A binder for this site on the DUF1993 domain-containing protein from Xylariales faced a mixed chemical surface. Helices, loops and a short stretch of strand placed aromatic and aliphatic side chains beside charged and polar groups, so covering the hydrophobic parts risked burying polar atoms without partners.

The target sequence was: MTTLYDLTIPFLTNALKAEQHILAQAEAFAAEKSIPITELLEARLAPDMWPLSQQIVITALHSAMTVAKLTGVAPPQINFGPAPLEDCKKYLAETLELLASVTPESVNGKEAQVVGAMMGPGAEAQMKALDYVEGYLKPNVFFHITTLYDILRSKGAPLGKKDFLSTFVRIQG

The starting design, a 115-residue nanobody, was: QVQLQESGGGLVQAGGSLRLSCAVSGIAISYYNMYWYRQAPGKQRELVAIITYSGSIKYADSAKGRFTISRDNTKNTVYLQMDNLKPEDTAVYYCNAGTEELSYWGQGTQVTVSS

Structure prediction before any mutation:
Amino acid sequence: MTTLYDLTIPFLTNALKAEQHILAQAEAFAAEKSIPITELLEARLAPDMWPLSQQIVITALHSAMTVAKLTGVAPPQINFGPAPLEDCKKYLAETLELLASVTPESVNGKEAQVVGAMMGPGAEAQMKALDYVEGYLKPNVFFHITTLYDILRSKGAPLGKKDFLSTFVRIQG
Amino acid sequence: QVQLQESGGGLVQAGGSLRLSCAVSGIAISYYNMYWYRQAPGKQRELVAIITYSGSIKYADSAKGRFTISRDNTKNTVYLQMDNLKPEDTAVYYCNAGTEELSYWGQGTQVTVSS
């Protein structure tokens, strides 16, 4: 039987590992083309959308806040301000360590527990934890990973769909 | 530690003007959507104005044409210029910095418009 843990923690782990891989590809691309990495980190698809660096930071933040909501473990300090390459890497690594520390026992059985999701200032929607994971968390994480992938593609980075999918695909062997 | 400190409120005659300031420490406001809200006694807190991290601006209908939101990223400060004030504008005004997962509120500053 698929559990809340199975739907949440491996998903977030795979998503952040995909971002680590994509960020490593961005570094290699920048080096090859003699582009300052800051130029890629500050790139955005539209003036009113977050730049590459913040697409990474927000997925780490969603992941850490989800662990806090499900387990009560305080999230690490994630600064949503300026995020140079070192901070992007640090937030991904720290959040992956947090995810690795989560046990099935700390999450399973909470599918119907009510959690809050920020819908705006002073406004928090209440939903079952399963509904939060499937209808709020996953759509947000996929939105931001796709956005960071597309920012890099728009700059000419040689990413393919496999760079996005590789951490998610489970092959029976 | 994140802090938002509003100032510039007070008592003003109808038709007058006030300029509210929100000084922010602990975060860089250029990465946040910045909001002004207000709450009159016995009323729900209501949105007044938004300036997004990219600089797009939106006003509530009650504020359009009279209020101007702005920011100075180098001073890490957001402003609300309020002109042609009416008694109906009497409220505590709150600054907010927000993202999808984070929301920080100031303590508020009282604005009282006498007739």

No experiment underlies the structures or binding outcomes described here; all are computed predictions. Residues were numbered sequentially along each chain, not by an antibody scheme. Every edit was made to the binder, on the current lead. Initially this was the starting design, which could not be placed reliably on the target.

## Variant 1: Y31W and Y53I

Tyrosines in CDR1 and CDR2, neither with assignable contacts, became tryptophan and isoleucine. The variant was predicted to bind less tightly than the current lead. Its placement was also uncertain, leaving no structural explanation.

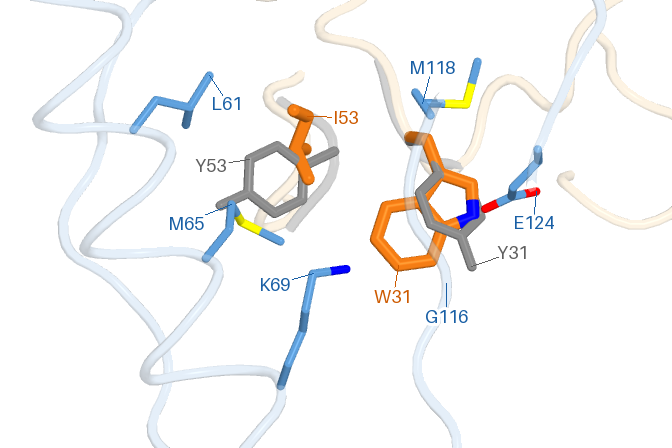
Y31W and Y53I near target L61, M65, K69 and M118, with the old binder laid onto the new pose (old side chains gray, new ones orange, target residues blue). These views use one predicted model apiece and draw its polar contacts as dashes; the text counts only contacts that most of the models share.

## Variant 2: Y31K and T99L

Lysine replaced Y31 and leucine replaced T99 in CDR3, both positions with unknown partners. With these edits, affinity was expected to decrease. No dependable binding mode emerged, and the two effects could not be separated.

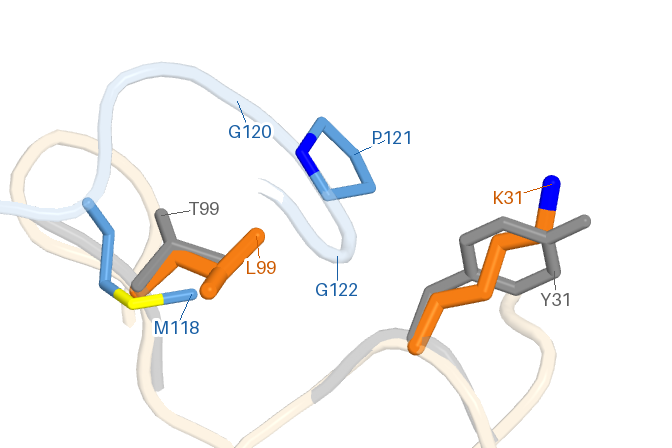
Y31K and T99L near target M118, G120, P121 and G122, with the old binder laid onto the new pose.

## Variant 3: S54L

S54 in CDR2, which had no established contacts, became leucine. In silico, affinity declined relative to the current lead. The complex remained too uncertain to suggest why.

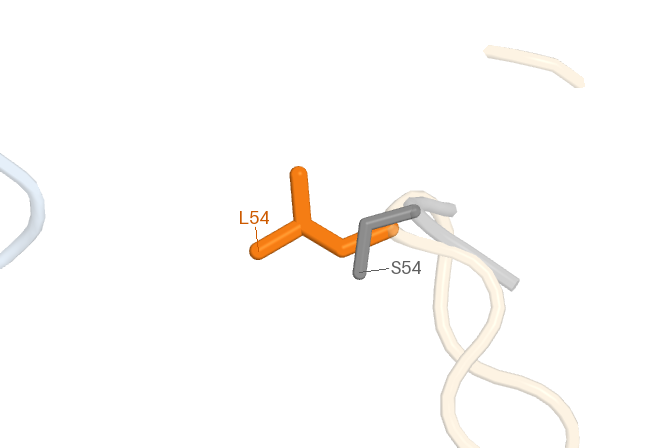
S54L, with the old binder laid onto the new pose and no target residue close enough to draw.

## Variant 4: T99V

T99, still without defined partners, became valine, exchanging a hydroxyl for a methyl group. The predicted effect on binding was highly favorable, and this variant became the current lead. The nanobody now adopted a well-defined pose, with V99 against target W50 and F80. Valine probably suited this aromatic patch because it kept threonine's compact, branched shape without the cost of burying a hydroxyl.

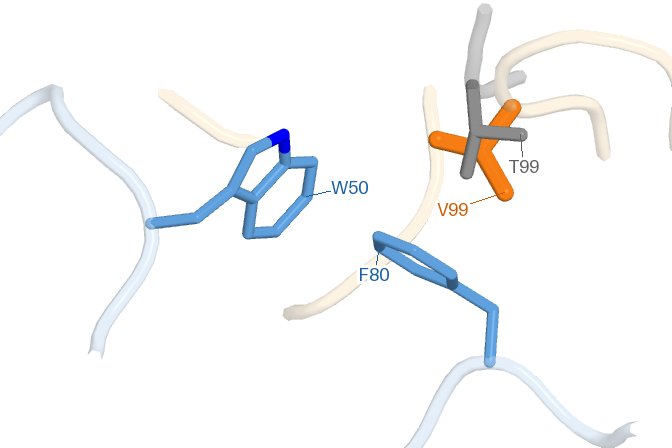
T99V beside target W50 and F80.

## Variant 5: Y31Q and Y32F

Glutamine replaced Y31, which lay against target W50, Q54, F80, G81 and P82. Phenylalanine replaced Y32, which touched target F80 and hydrogen-bonded to its backbone. The modelled interface became much weaker, and the pose was no longer reliable. Losing the ring at position 31, the hydroxyl at position 32, or both could have been responsible.

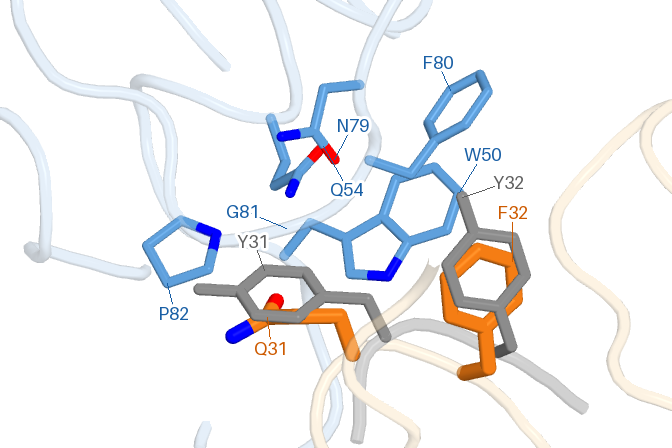
Y31Q and Y32F among target W50, Q54 and N79 to P82.

## Variant 6: Y32L

Leucine replaced Y32, the tyrosine resting on target F80 and bonded to its backbone. The variant was predicted to bind far less tightly than the current lead and could not be positioned with confidence. Leucine offered neither a flat ring nor a hydroxyl, suggesting that hydrophobicity alone was insufficient here.

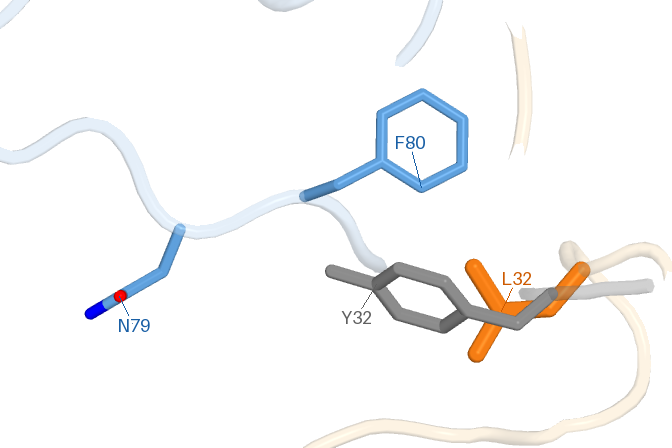
Y32L beside target N79 and F80.

## Variant 7: A28Y

A28 in CDR1, which touched target P82, became tyrosine. Affinity was expected to increase, and A28Y joined T99V in the current lead. Y28 still met P82, plausibly covering more of it, as aromatic rings stack well on proline. Elsewhere, binder Y37 and N96 replaced binder I50 against target P121, binder S54 reached target D48, and binder Y35 lost a hydrogen bond to the target G122 backbone. These adjustments may also have contributed.

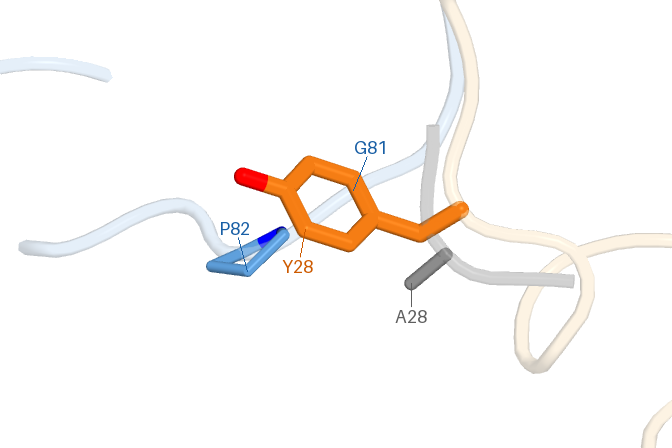
A28Y beside target G81 and P82.

## Variant 8: Y28T and E101D

Threonine replaced Y28 over target P82, and aspartate replaced E101 in CDR3. The glutamate had touched target M65, A117 and M118, formed a salt bridge with K69, and hydrogen-bonded to Y136 and the M118 backbone. Computed affinity fell below that of the current lead.

The pose shifted, leaving T28 only grazing target N79 and taking binder Y31 away from target W50 and Q54. D101 hydrogen-bonded to target Y132 but kept neither the salt bridge nor the earlier hydrogen bonds. Aspartate may have been too short, although losing the ring at position 28 could also explain the decline.

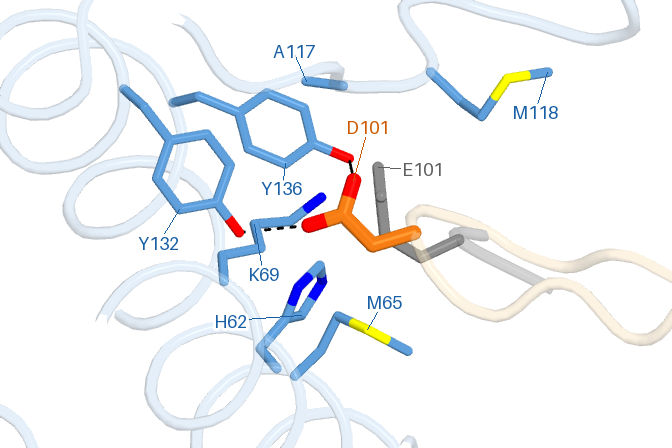
E101D among target M65, K69, M118, Y132 and Y136.

## Variant 9: S54L

S54, now in contact with target D48, was again changed to leucine. The predicted effect on binding was neutral, and the edit was not carried forward. L54 also touched D48, while binder Y53 lost its hydrogen bond to that residue's backbone and binder E101 lost contact with target A117. Extra hydrophobic bulk apparently offered little beside an aspartate.

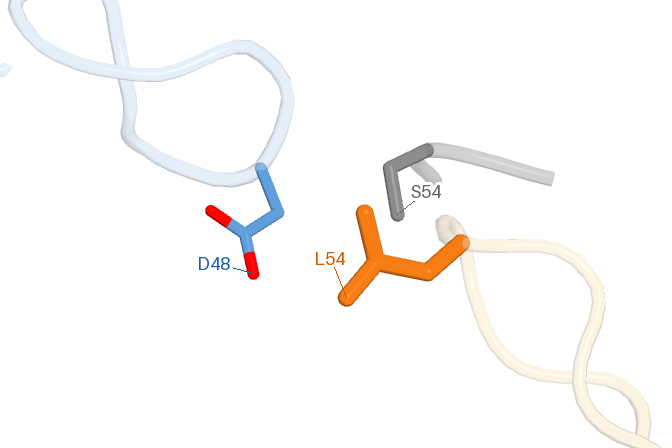
S54L beside target D48.

## Variant 10: Y35E and E101Q

Glutamate replaced Y35 in CDR1, which lay on target P121, and glutamine replaced E101, the salt-bridge partner of target K69. Under these edits, the modelled interface became weaker. Q101 preserved the hydrogen bonds to target M118 and Y136 but not the salt bridge. E35 still touched P121, although binder Y37 and N96 no longer did. Either the missing ion pair or a new charge against nonpolar proline could have been costly.

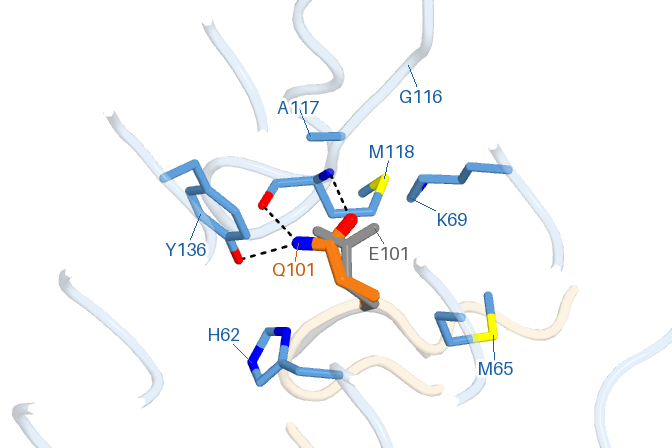
E101Q among target M65, K69, A117, M118 and Y136.

## Variant 11: Y32L

Leucine was substituted again for Y32, which now hydrogen-bonded to target N79 as well as engaging F80 and its backbone. The variant was predicted to bind much less tightly than the current lead. As before, no trustworthy pose remained, so Y28 apparently could not compensate.

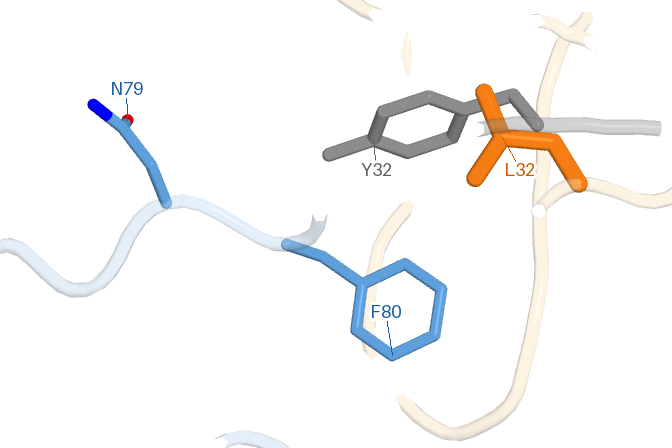
Y32L beside target N79 and F80.

## Variant 12: Y32F

This edit removed only the hydroxyl of Y32, the residue bonded to target N79 and the F80 backbone. Affinity was expected to drop sharply. F32 still rested on F80, but both hydrogen bonds disappeared, and binder Y53 and E101 also lost contacts. Because the ring stayed, the result pointed to the hydroxyl as an anchor on this target loop.

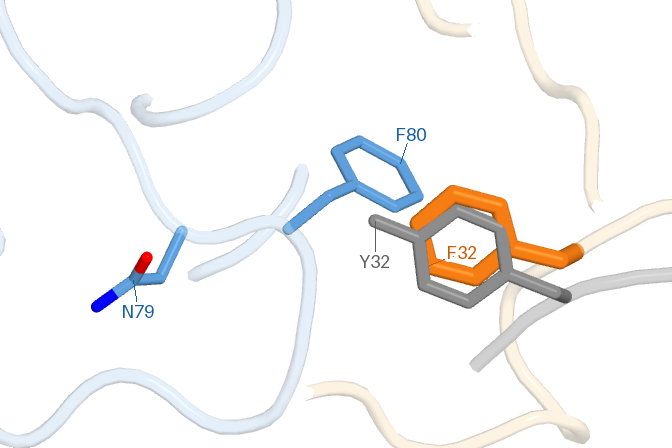
Y32F beside target N79 and F80.

## Variant 13: Y31S

Serine replaced Y31, which spanned target W50, Q54 and F80 to P82. In silico, affinity declined relative to the current lead. S31 touched F80 and made a hydrogen bond to Q54 and a backbone-mediated one to W50. These polar contacts seemingly did not repay the loss of the ring's broad packing.

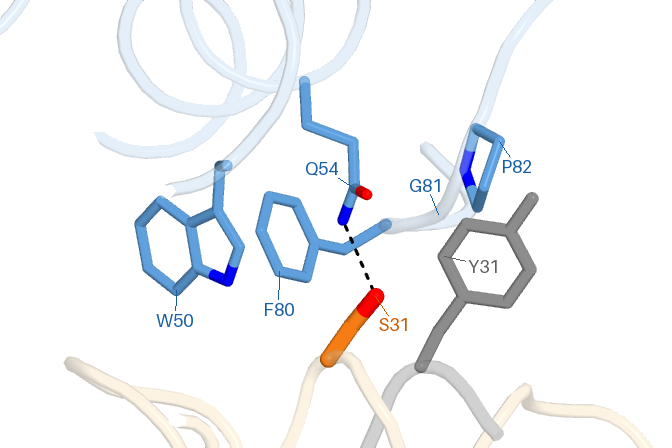
Y31S among target W50, Q54, F80, G81 and P82.

## Variant 14: Y31K

The same tyrosine, nestled among target W50, F80 and their neighbors, became lysine. The predicted effect on binding was severely detrimental, and the binding mode became uncertain. A flexible, charged chain was probably harder to accommodate on this largely nonpolar surface than a small, neutral serine.

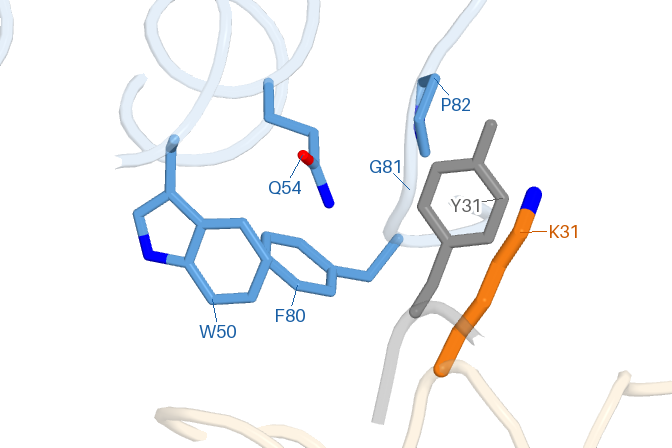
Y31K among target W50, Q54, F80, G81 and P82.

## Variant 15: Y53M

Methionine replaced Y53, which leaned on target W50 and hydrogen-bonded to the D48 backbone. The modelled interface weakened. M53 retained the W50 contact without the hydrogen bond, binder S54 left D48, and contacts around target P121 rearranged. The lack of a side-chain hydrogen-bond donor was a likely cause.

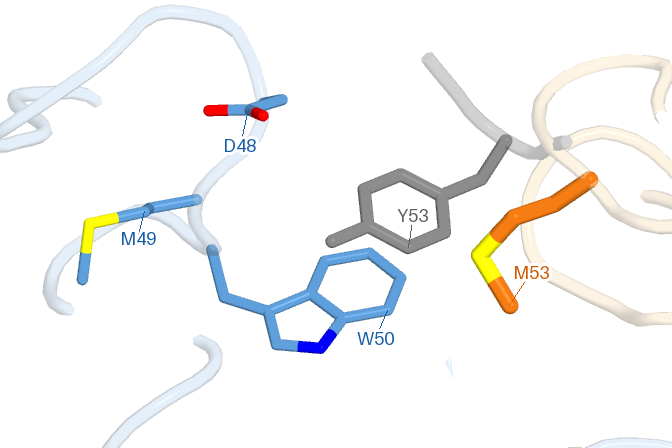
Y53M beside target D48, M49 and W50.

## Variant 16: Y31S and Y32L

Serine and leucine replaced the adjacent tyrosines that together engaged target W50, Q54 and N79 to P82. The variant was predicted to bind far less tightly than the current lead. It had no credible placement, consistent with the behavior of Y32L alone.

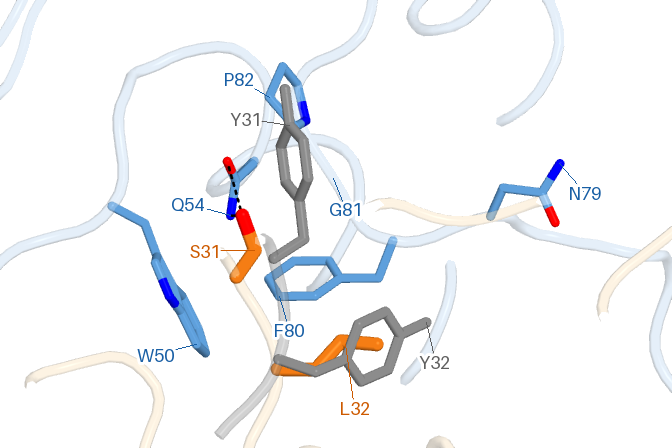
Y31S and Y32L among target W50, Q54 and N79 to P82.

## Variant 17: Y53R and S54L

Arginine replaced Y53, which contacted target W50 and the D48 backbone, and leucine replaced S54 beside D48. Affinity was expected to increase, and both edits entered the current lead.

R53 kept the W50 contact and the backbone hydrogen bond, while L54 touched D48. Since S54L alone had been neutral on the same background, the gain probably required arginine, by itself or together with leucine. Attraction to the acidic D48 may have helped. However, R53 also approached the positively charged target R44, and binder E100 lost a hydrogen bond to target H62, so the contacts did not fully explain the gain.

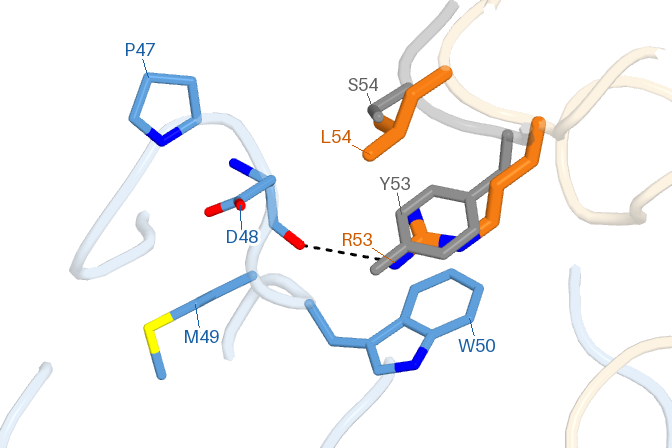
Y53R and S54L beside target P47, D48, M49 and W50.

## Variant 18: V99F

Phenylalanine replaced V99, which sat against target W50 and F80. Computed affinity fell far below that of the current lead. F99 kept both contacts and reached target I58, but binder Y32 lost its hydrogen bond to target N79, and binder Y37 and N96 left target P121. The larger ring probably disturbed the fit of the surrounding interface.

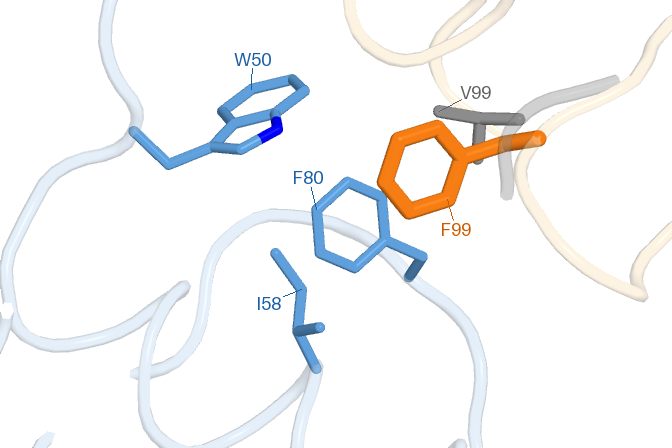
V99F among target W50, I58 and F80.

## The final design

Variant 17, carrying A28Y, Y53R, S54L and T99V, was the best design overall. It had a confidently modelled interface and was predicted to bind far better than the starting design.

Its sequence was: QVQLQESGGGLVQAGGSLRLSCAVSGIYISYYNMYWYRQAPGKQRELVAIITRLGSIKYADSAKGRFTISRDNTKNTVYLQMDNLKPEDTAVYYCNAGVEELSYWGQGTQVTVSS

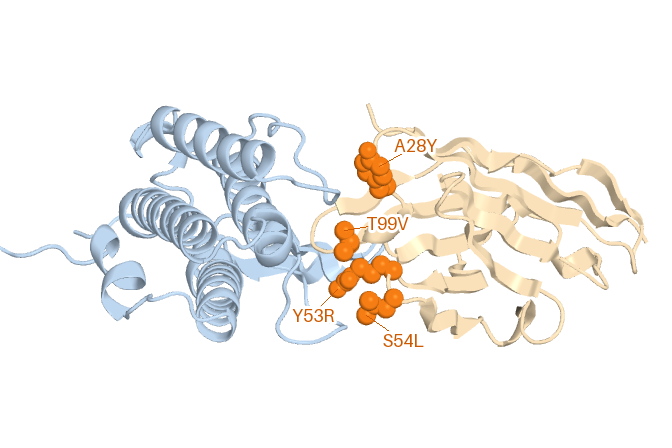
The final complex, with the target in pale blue, the binder in pale orange and side chains that differ from the start as orange spheres.

The predictions favored a binder organized around target W50 and F80. Binder position 99 needed a compact, nonpolar side chain, with valine far ahead of polar threonine and bulky phenylalanine. Position 31 favored tyrosine for broad packing, and position 32 favored tyrosine for its hydrogen bonds to target N79 and the F80 backbone.

Around this core, the predictions favored tyrosine at binder position 28, over target P82. Position 53 did best with a side chain that could both lie on target W50 and donate a hydrogen bond to the D48 backbone, particularly arginine accompanied by binder L54. Keeping binder E101 against target K69 and binder Y35 against target P121 also appeared prudent, although neither was edited alone. The clearest changes to avoid for predicted binding were losing the hydroxyl at binder position 32, placing a small or charged residue at 31, removing the donor at 53, and adding polarity or an aromatic ring at 99.